# Designing a nanobody against a DUF4468 domain-containing protein

Target, a DUF4468 domain-containing protein: MRLIFILIFNSTVFLCAQGKWYLGNLKGVDELSIHIEIDSLQDKLWANRIMNYVELSLGQTKIRIDKEIPIPRLAVEIFIIDNNIDEVSSFMINYCLYNYALPDREYIKSVEDTLITKKFRIHKVYEKEILGQSTSASLHLDIEEAIIEHTSNFVEQWFRDNPFKQF

Starting nanobody, numbered sequentially along its chain: QVQLQESGGGLVQPGGSLRLSCAASGTDIRLHDMGWYRQAPGKERELVASIFFTGNTVYAESVEGRFTISRDNVKNTLYLQMNSLKPEDTAMYYCRDEWTESWGQGTQVTVSS

All structures and binding effects described here are computed, and none has been measured.

## Step 1

The starting nanobody has no reliable modelled pose, so its contacts are unknown. It receives V to P at position 58 in CDR2 and W to Q at position 99 in CDR3. Is this variant a tighter or a looser binder?

Prediction: Tighter, and it becomes the running best. P58 rests against target D39 and L41, while Q99 hydrogen-bonds to the backbone of target K67 and I69. Both plausibly anchor the nanobody on target loops, but this step cannot separate their contributions.

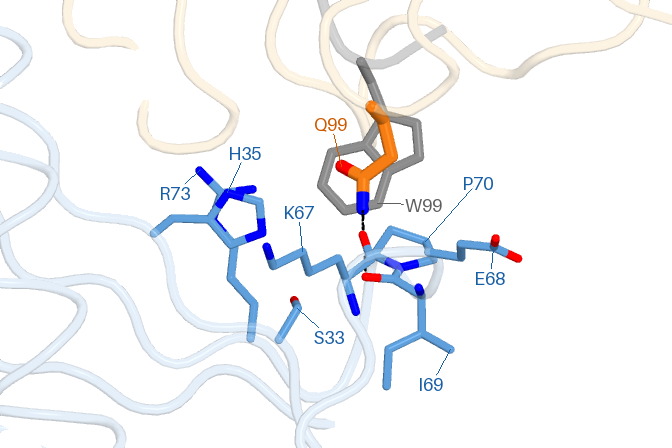
W to Q at position 99, with the old side chain gray, the new one orange and target residues, including K67 and I69, blue. These views use one predicted model apiece and draw its polar contacts as dashes; only those that persist from model to model count as bonds in the text.

## Step 2

The nanobody's P58 touches target D39 and L41. How does P to I at position 58 affect the bound state?

Prediction: It is greatly destabilised, and the swap is dropped. No dependable pose emerges. Isoleucine is also nonpolar, so proline's compact ring or restricted backbone may be what counts.

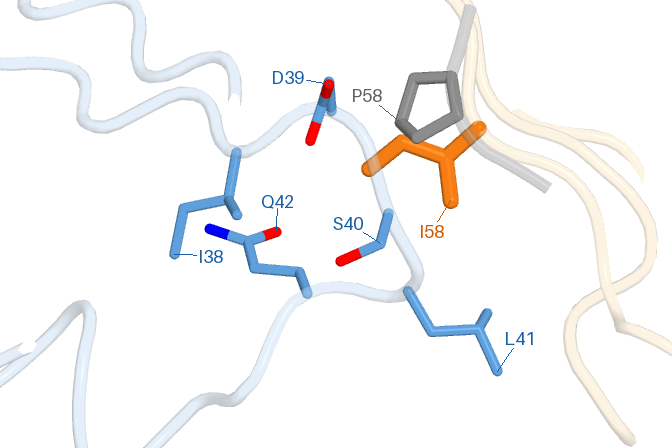
P to I at position 58, with target D39, S40 and L41.

## Step 3

In CDR2, N56 hydrogen-bonds to target E77 and lies against target F79. What is the binding verdict on N to R at position 56?

Prediction: Favorable, with stronger binding, so R56 joins the running best. It forms a salt bridge with target D39, hydrogen-bonds to the backbone of target E37 and I78, and touches E37 and F79. A long, positive side chain seems to suit this acidic patch, outweighing the hydrogen bonds to target E77 lost from nanobody positions 54 and 56.

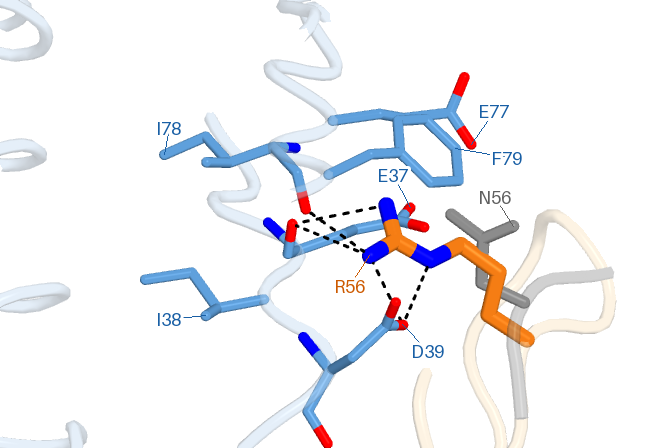
N to R at position 56, with target E37, D39, I78 and F79.

## Step 4

In CDR1, D33 hydrogen-bonds to target H35 and forms a salt bridge with target R73. Does D to H at position 33 favor or disfavor binding?

Prediction: It strongly disfavors binding, so D33 stays. The variant cannot be placed reliably on the target, probably because histidine lacks the negative charge that pairs with R73.

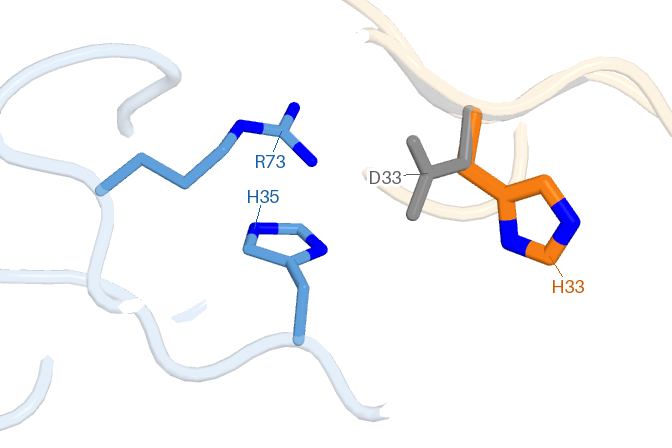
D to H at position 33, overlaid on the earlier pose beside target H35 and R73.

## Step 5

The nanobody's R56 engages target E37, D39, I78 and F79. Relative to the running best, does R to Y at position 56 give a tighter or a looser binder?

Prediction: Much looser, and arginine is retained. No convincing pose remains. Tyrosine is large too, but presumably cannot replace arginine's charge and its spread of hydrogen-bond donors.

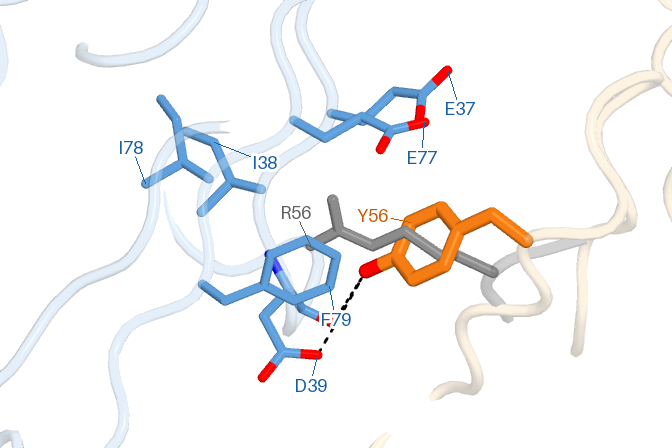
R to Y at position 56, with target E37, D39 and F79.

## Step 6

In CDR2, F53 nestles against target I71, R73 and Y98. How would you characterise the impact of F to E at position 53 on the bound state?

Prediction: It is severely destabilised, so F53 stays. The nanobody's placement becomes uncertain. Although glutamate could in principle pair with target R73, this patch appears to need a broad nonpolar surface.

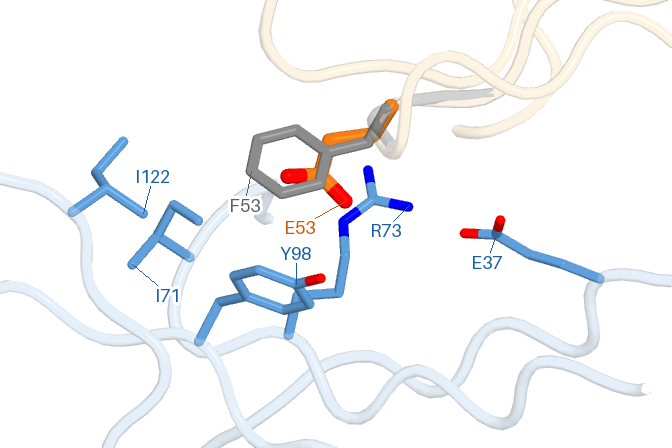
F to E at position 53, overlaid on the earlier pose beside target I71, R73 and Y98.

## Step 7

In CDR2, F52 leans on target E37. What is the binding verdict on F to Y at position 52?

Prediction: Favorable, with much stronger binding, and Y52 is carried forward. The ring still meets E37, and the added hydroxyl hydrogen-bonds to the backbone of target I38. Elsewhere, nanobody Y59 gains a backbone-to-backbone hydrogen bond with target L41, while nanobody Q99 loses contact with target E68. The gain likely comes from adding a polar anchor while preserving the ring's fit.

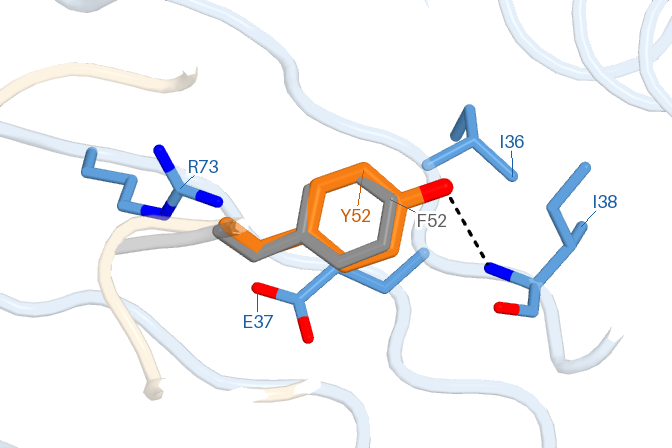
F to Y at position 52, with target E37 and I38.

## Step 8

The nanobody's Y52 now contacts target E37 and the backbone of I38. Does Y to L at position 52 favor or disfavor binding?

Prediction: It heavily disfavors binding, and tyrosine remains. No trustworthy pose is found. Leucine offers neither the flat ring nor the hydroxyl, which may explain the loss.

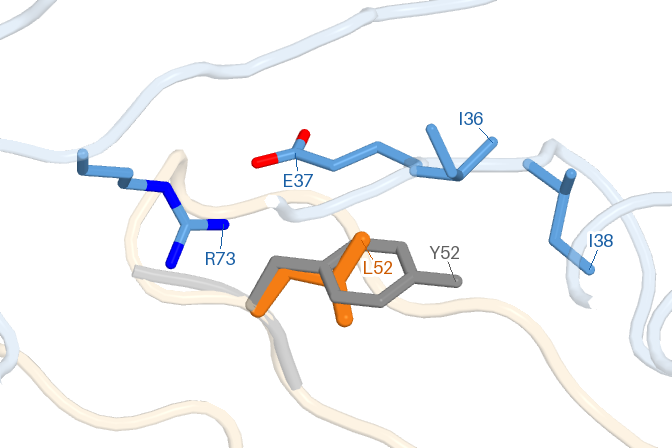
Y to L at position 52, overlaid on the earlier pose beside target E37 and I38.

## Step 9

In the running best, R56 forms salt bridges with target E37 and D39 alongside its backbone hydrogen bonds. Does R to V at position 56 make binding tighter or looser?

Prediction: Far looser, so the swap is discarded. Valine makes no lasting target contact, and nanobody T54, Y59 and E61 lose interactions with target E37, L41 and Q42, respectively. Arginine's reach and charge may help seat this whole stretch.

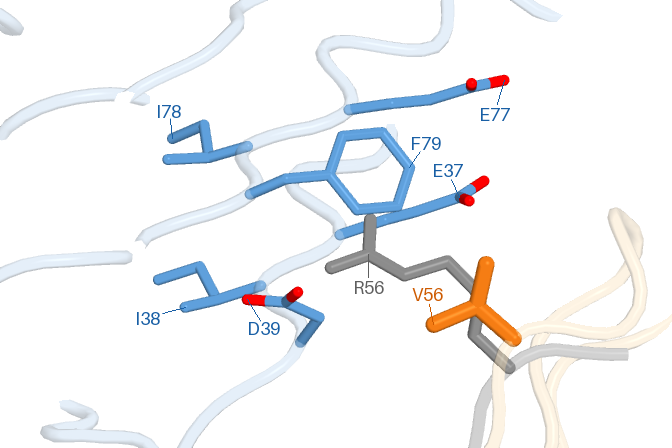
R to V at position 56, with target E37, D39 and I78.

## Step 10

The nanobody's P58 sits against target D39, S40 and L41, and its Q99 hydrogen-bonds to target H35 and the backbone of K67 and I69. What happens to the bound state with P to K at position 58 and Q to W at position 99?

Prediction: It is greatly destabilised, and neither swap is kept. The complex has no well-defined arrangement. Losing proline's shape, glutamine's hydrogen bonds or both could be responsible.

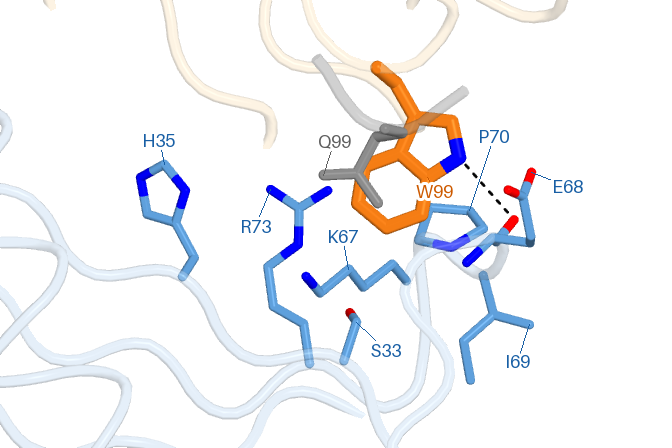
Q to W at position 99, with target H35, K67 and I69.

## Step 11

The nanobody's Q99 bonds to target H35, K67 and I69. What is the binding verdict on Q to R at position 99?

Prediction: Unfavorable, with weaker binding, so Q99 stays. Arginine only grazes target K67, E68 and I69, and nanobody H32 loses contact with target P70. Glutamine's shorter, neutral amide, which both donates and accepts hydrogen bonds, probably fits this loop better.

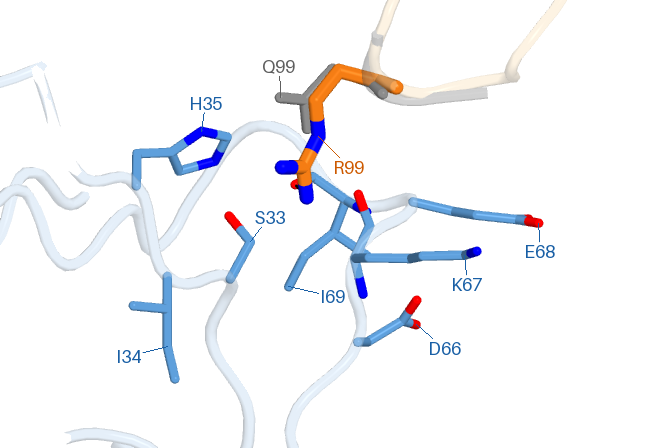
Q to R at position 99, with target K67, E68 and I69.

## Step 12

The nanobody's P58 touches target D39, S40 and L41, and its Y59 shares a backbone hydrogen bond with L41. Do P to I at position 58 and Y to F at position 59 together favor or disfavor binding?

Prediction: They strongly disfavor it, and both are dropped. I58 touches D39 and L41 but not S40, and F59 has no persistent contact. Nanobody L31 and Q99 gain hydrogen bonds to target R73, but nanobody D33 loses its salt bridge there and approaches the like-charged target E37. Nanobody F53 also leaves target I71, suggesting a shifted interface. Isoleucine alone was already costly in step 2, so the effect of F59 is unclear.

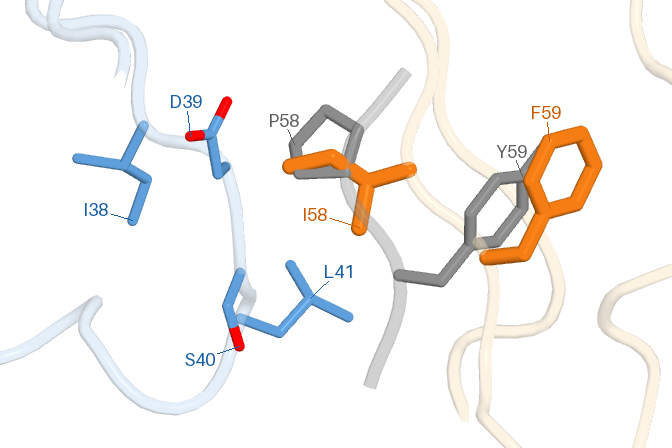
P to I at position 58 and Y to F at position 59, with target D39, S40 and L41.

## Step 13

The nanobody's P58 lies along target D39, S40 and L41, while E101 in CDR3 touches target K67 and forms a salt bridge with it. With P to L at position 58 and E to D at position 101, is binding tighter or looser?

Prediction: Much looser, leaving the running best unchanged. Leucine keeps proline's partners, but the shorter aspartate loses its hold on K67. Nanobody D33, F53 and R56 lose interactions with target R73, I71 and E37, respectively. New contacts from nanobody L31 and Q99 to target R73, and from L31 to target I122, apparently fail to compensate. Either swap could drive this rearrangement.

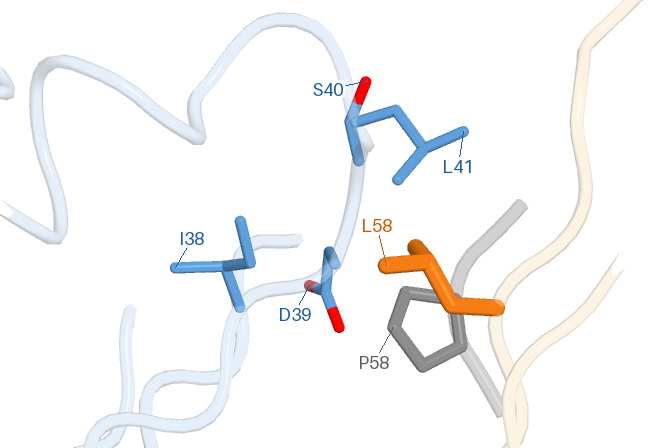
P to L at position 58, with target D39, S40 and L41.

## Step 14

In CDR2, S50 only brushes target L41. How does S to R at position 50 affect the bound state?

Prediction: It is sharply destabilised, so serine stays. Arginine also makes little contact with L41, while nanobody P58, Y59 and E61 lose interactions with target S40, L41 and Q42, respectively. Nanobody Q99 gains contact with target E68, but nanobody D33 nears the negative target E37. The added bulk may push the target's S40 to Q42 loop away.

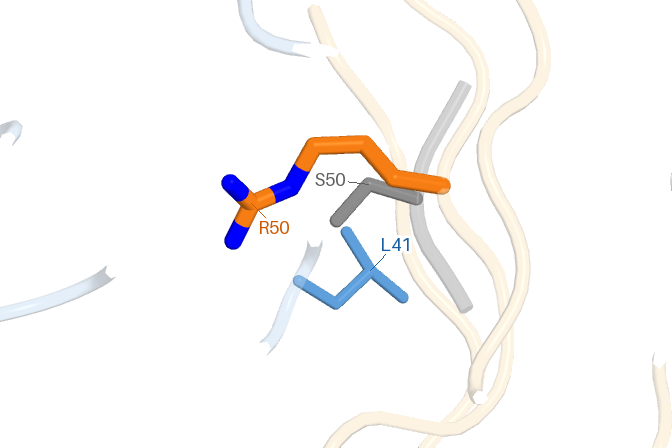
S to R at position 50, with target L41.

## Step 15

In CDR2, T54 touches target E37 and hydrogen-bonds to it. What is the binding verdict on T to P at position 54?

Prediction: Unfavorable, with far weaker binding, and T54 is retained. No clear pose emerges. Proline has neither a hydroxyl nor a backbone NH to donate a hydrogen bond, and it may also distort CDR2.

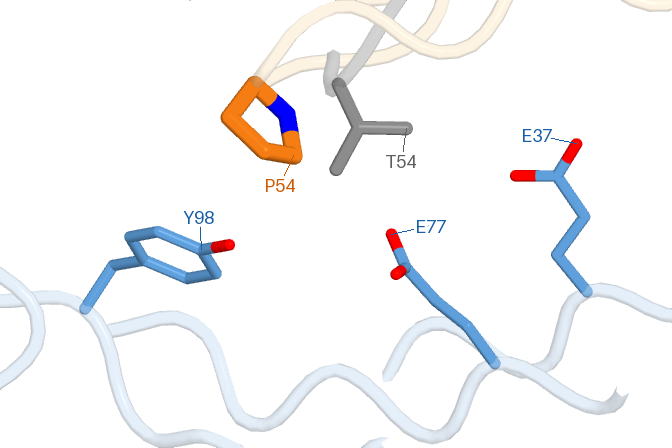
T to P at position 54, with target E37, E77 and Y98.

## Step 16

The nanobody's T54 still bonds to target E37. Does T to F at position 54 favor or disfavor binding?

Prediction: It greatly disfavors binding and is discarded. The variant finds no reliable position on the target. Together with the proline result, this suggests that the site needs a small hydrogen-bond donor.

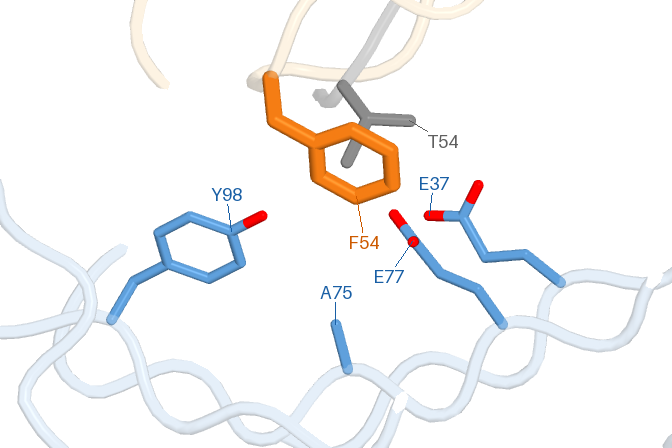
T to F at position 54, with target E37, A75, E77 and Y98.

## Step 17

The nanobody's Y52 rests on target E37 and hydrogen-bonds to the backbone of target I38. Does Y to W at position 52 give a tighter or a looser binder than the running best?

Prediction: Far looser, so Y52 stays. No credible pose remains. Tryptophan is aromatic and can donate a hydrogen bond, but its larger ring probably cannot place that donor where tyrosine's hydroxyl sits.

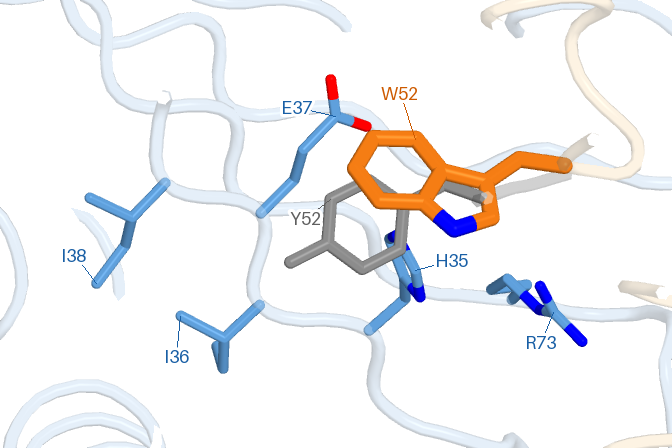
Y to W at position 52, with target E37, I38 and R73.

## What this target wants from a binder

The overall best design carries Y52, R56, P58 and Q99, and is predicted to bind far better than the start, with a confidently modelled interface.

Final sequence: QVQLQESGGGLVQPGGSLRLSCAASGTDIRLHDMGWYRQAPGKERELVASIYFTGRTPYAESVEGRFTISRDNVKNTLYLQMNSLKPEDTAMYYCRDEQTESWGQGTQVTVSS

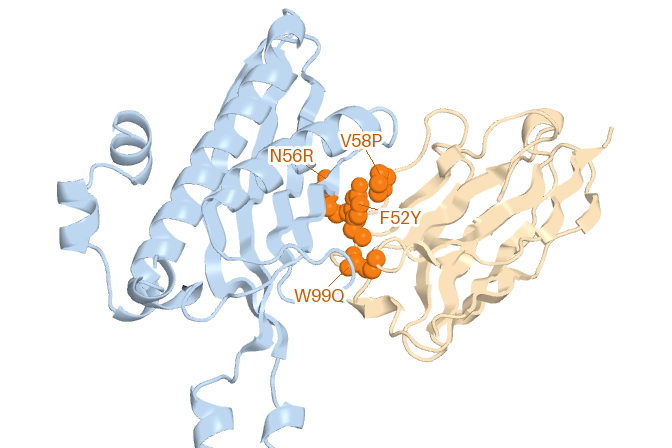
The final complex, with the target pale blue, the nanobody pale orange and side chains that differ from the start as orange spheres.

The predictions favor an interface centred on CDR2. Around the target's acidic E37 and D39, they favor tyrosine's ring and hydroxyl at position 52, a small donor such as threonine at 54, and a long, positive arginine at 56. Phenylalanine at 53 covers target I71, R73 and Y98, while proline at 58 and the backbone at 59 fit the target loop around L41.

Beyond CDR2, the favored design has aspartate at 33 for target R73 and glutamine at 99 for target H35, K67 and I69. Glutamate at 101 pairs with target K67, though its contribution is never isolated.

The predictions argue against a bulky, charged residue at 50, leucine or tryptophan at 52, an acid at 53, and proline or phenylalanine at 54. They also discourage removing the charge at 33 or 56, replacing proline at 58, or putting arginine at 99.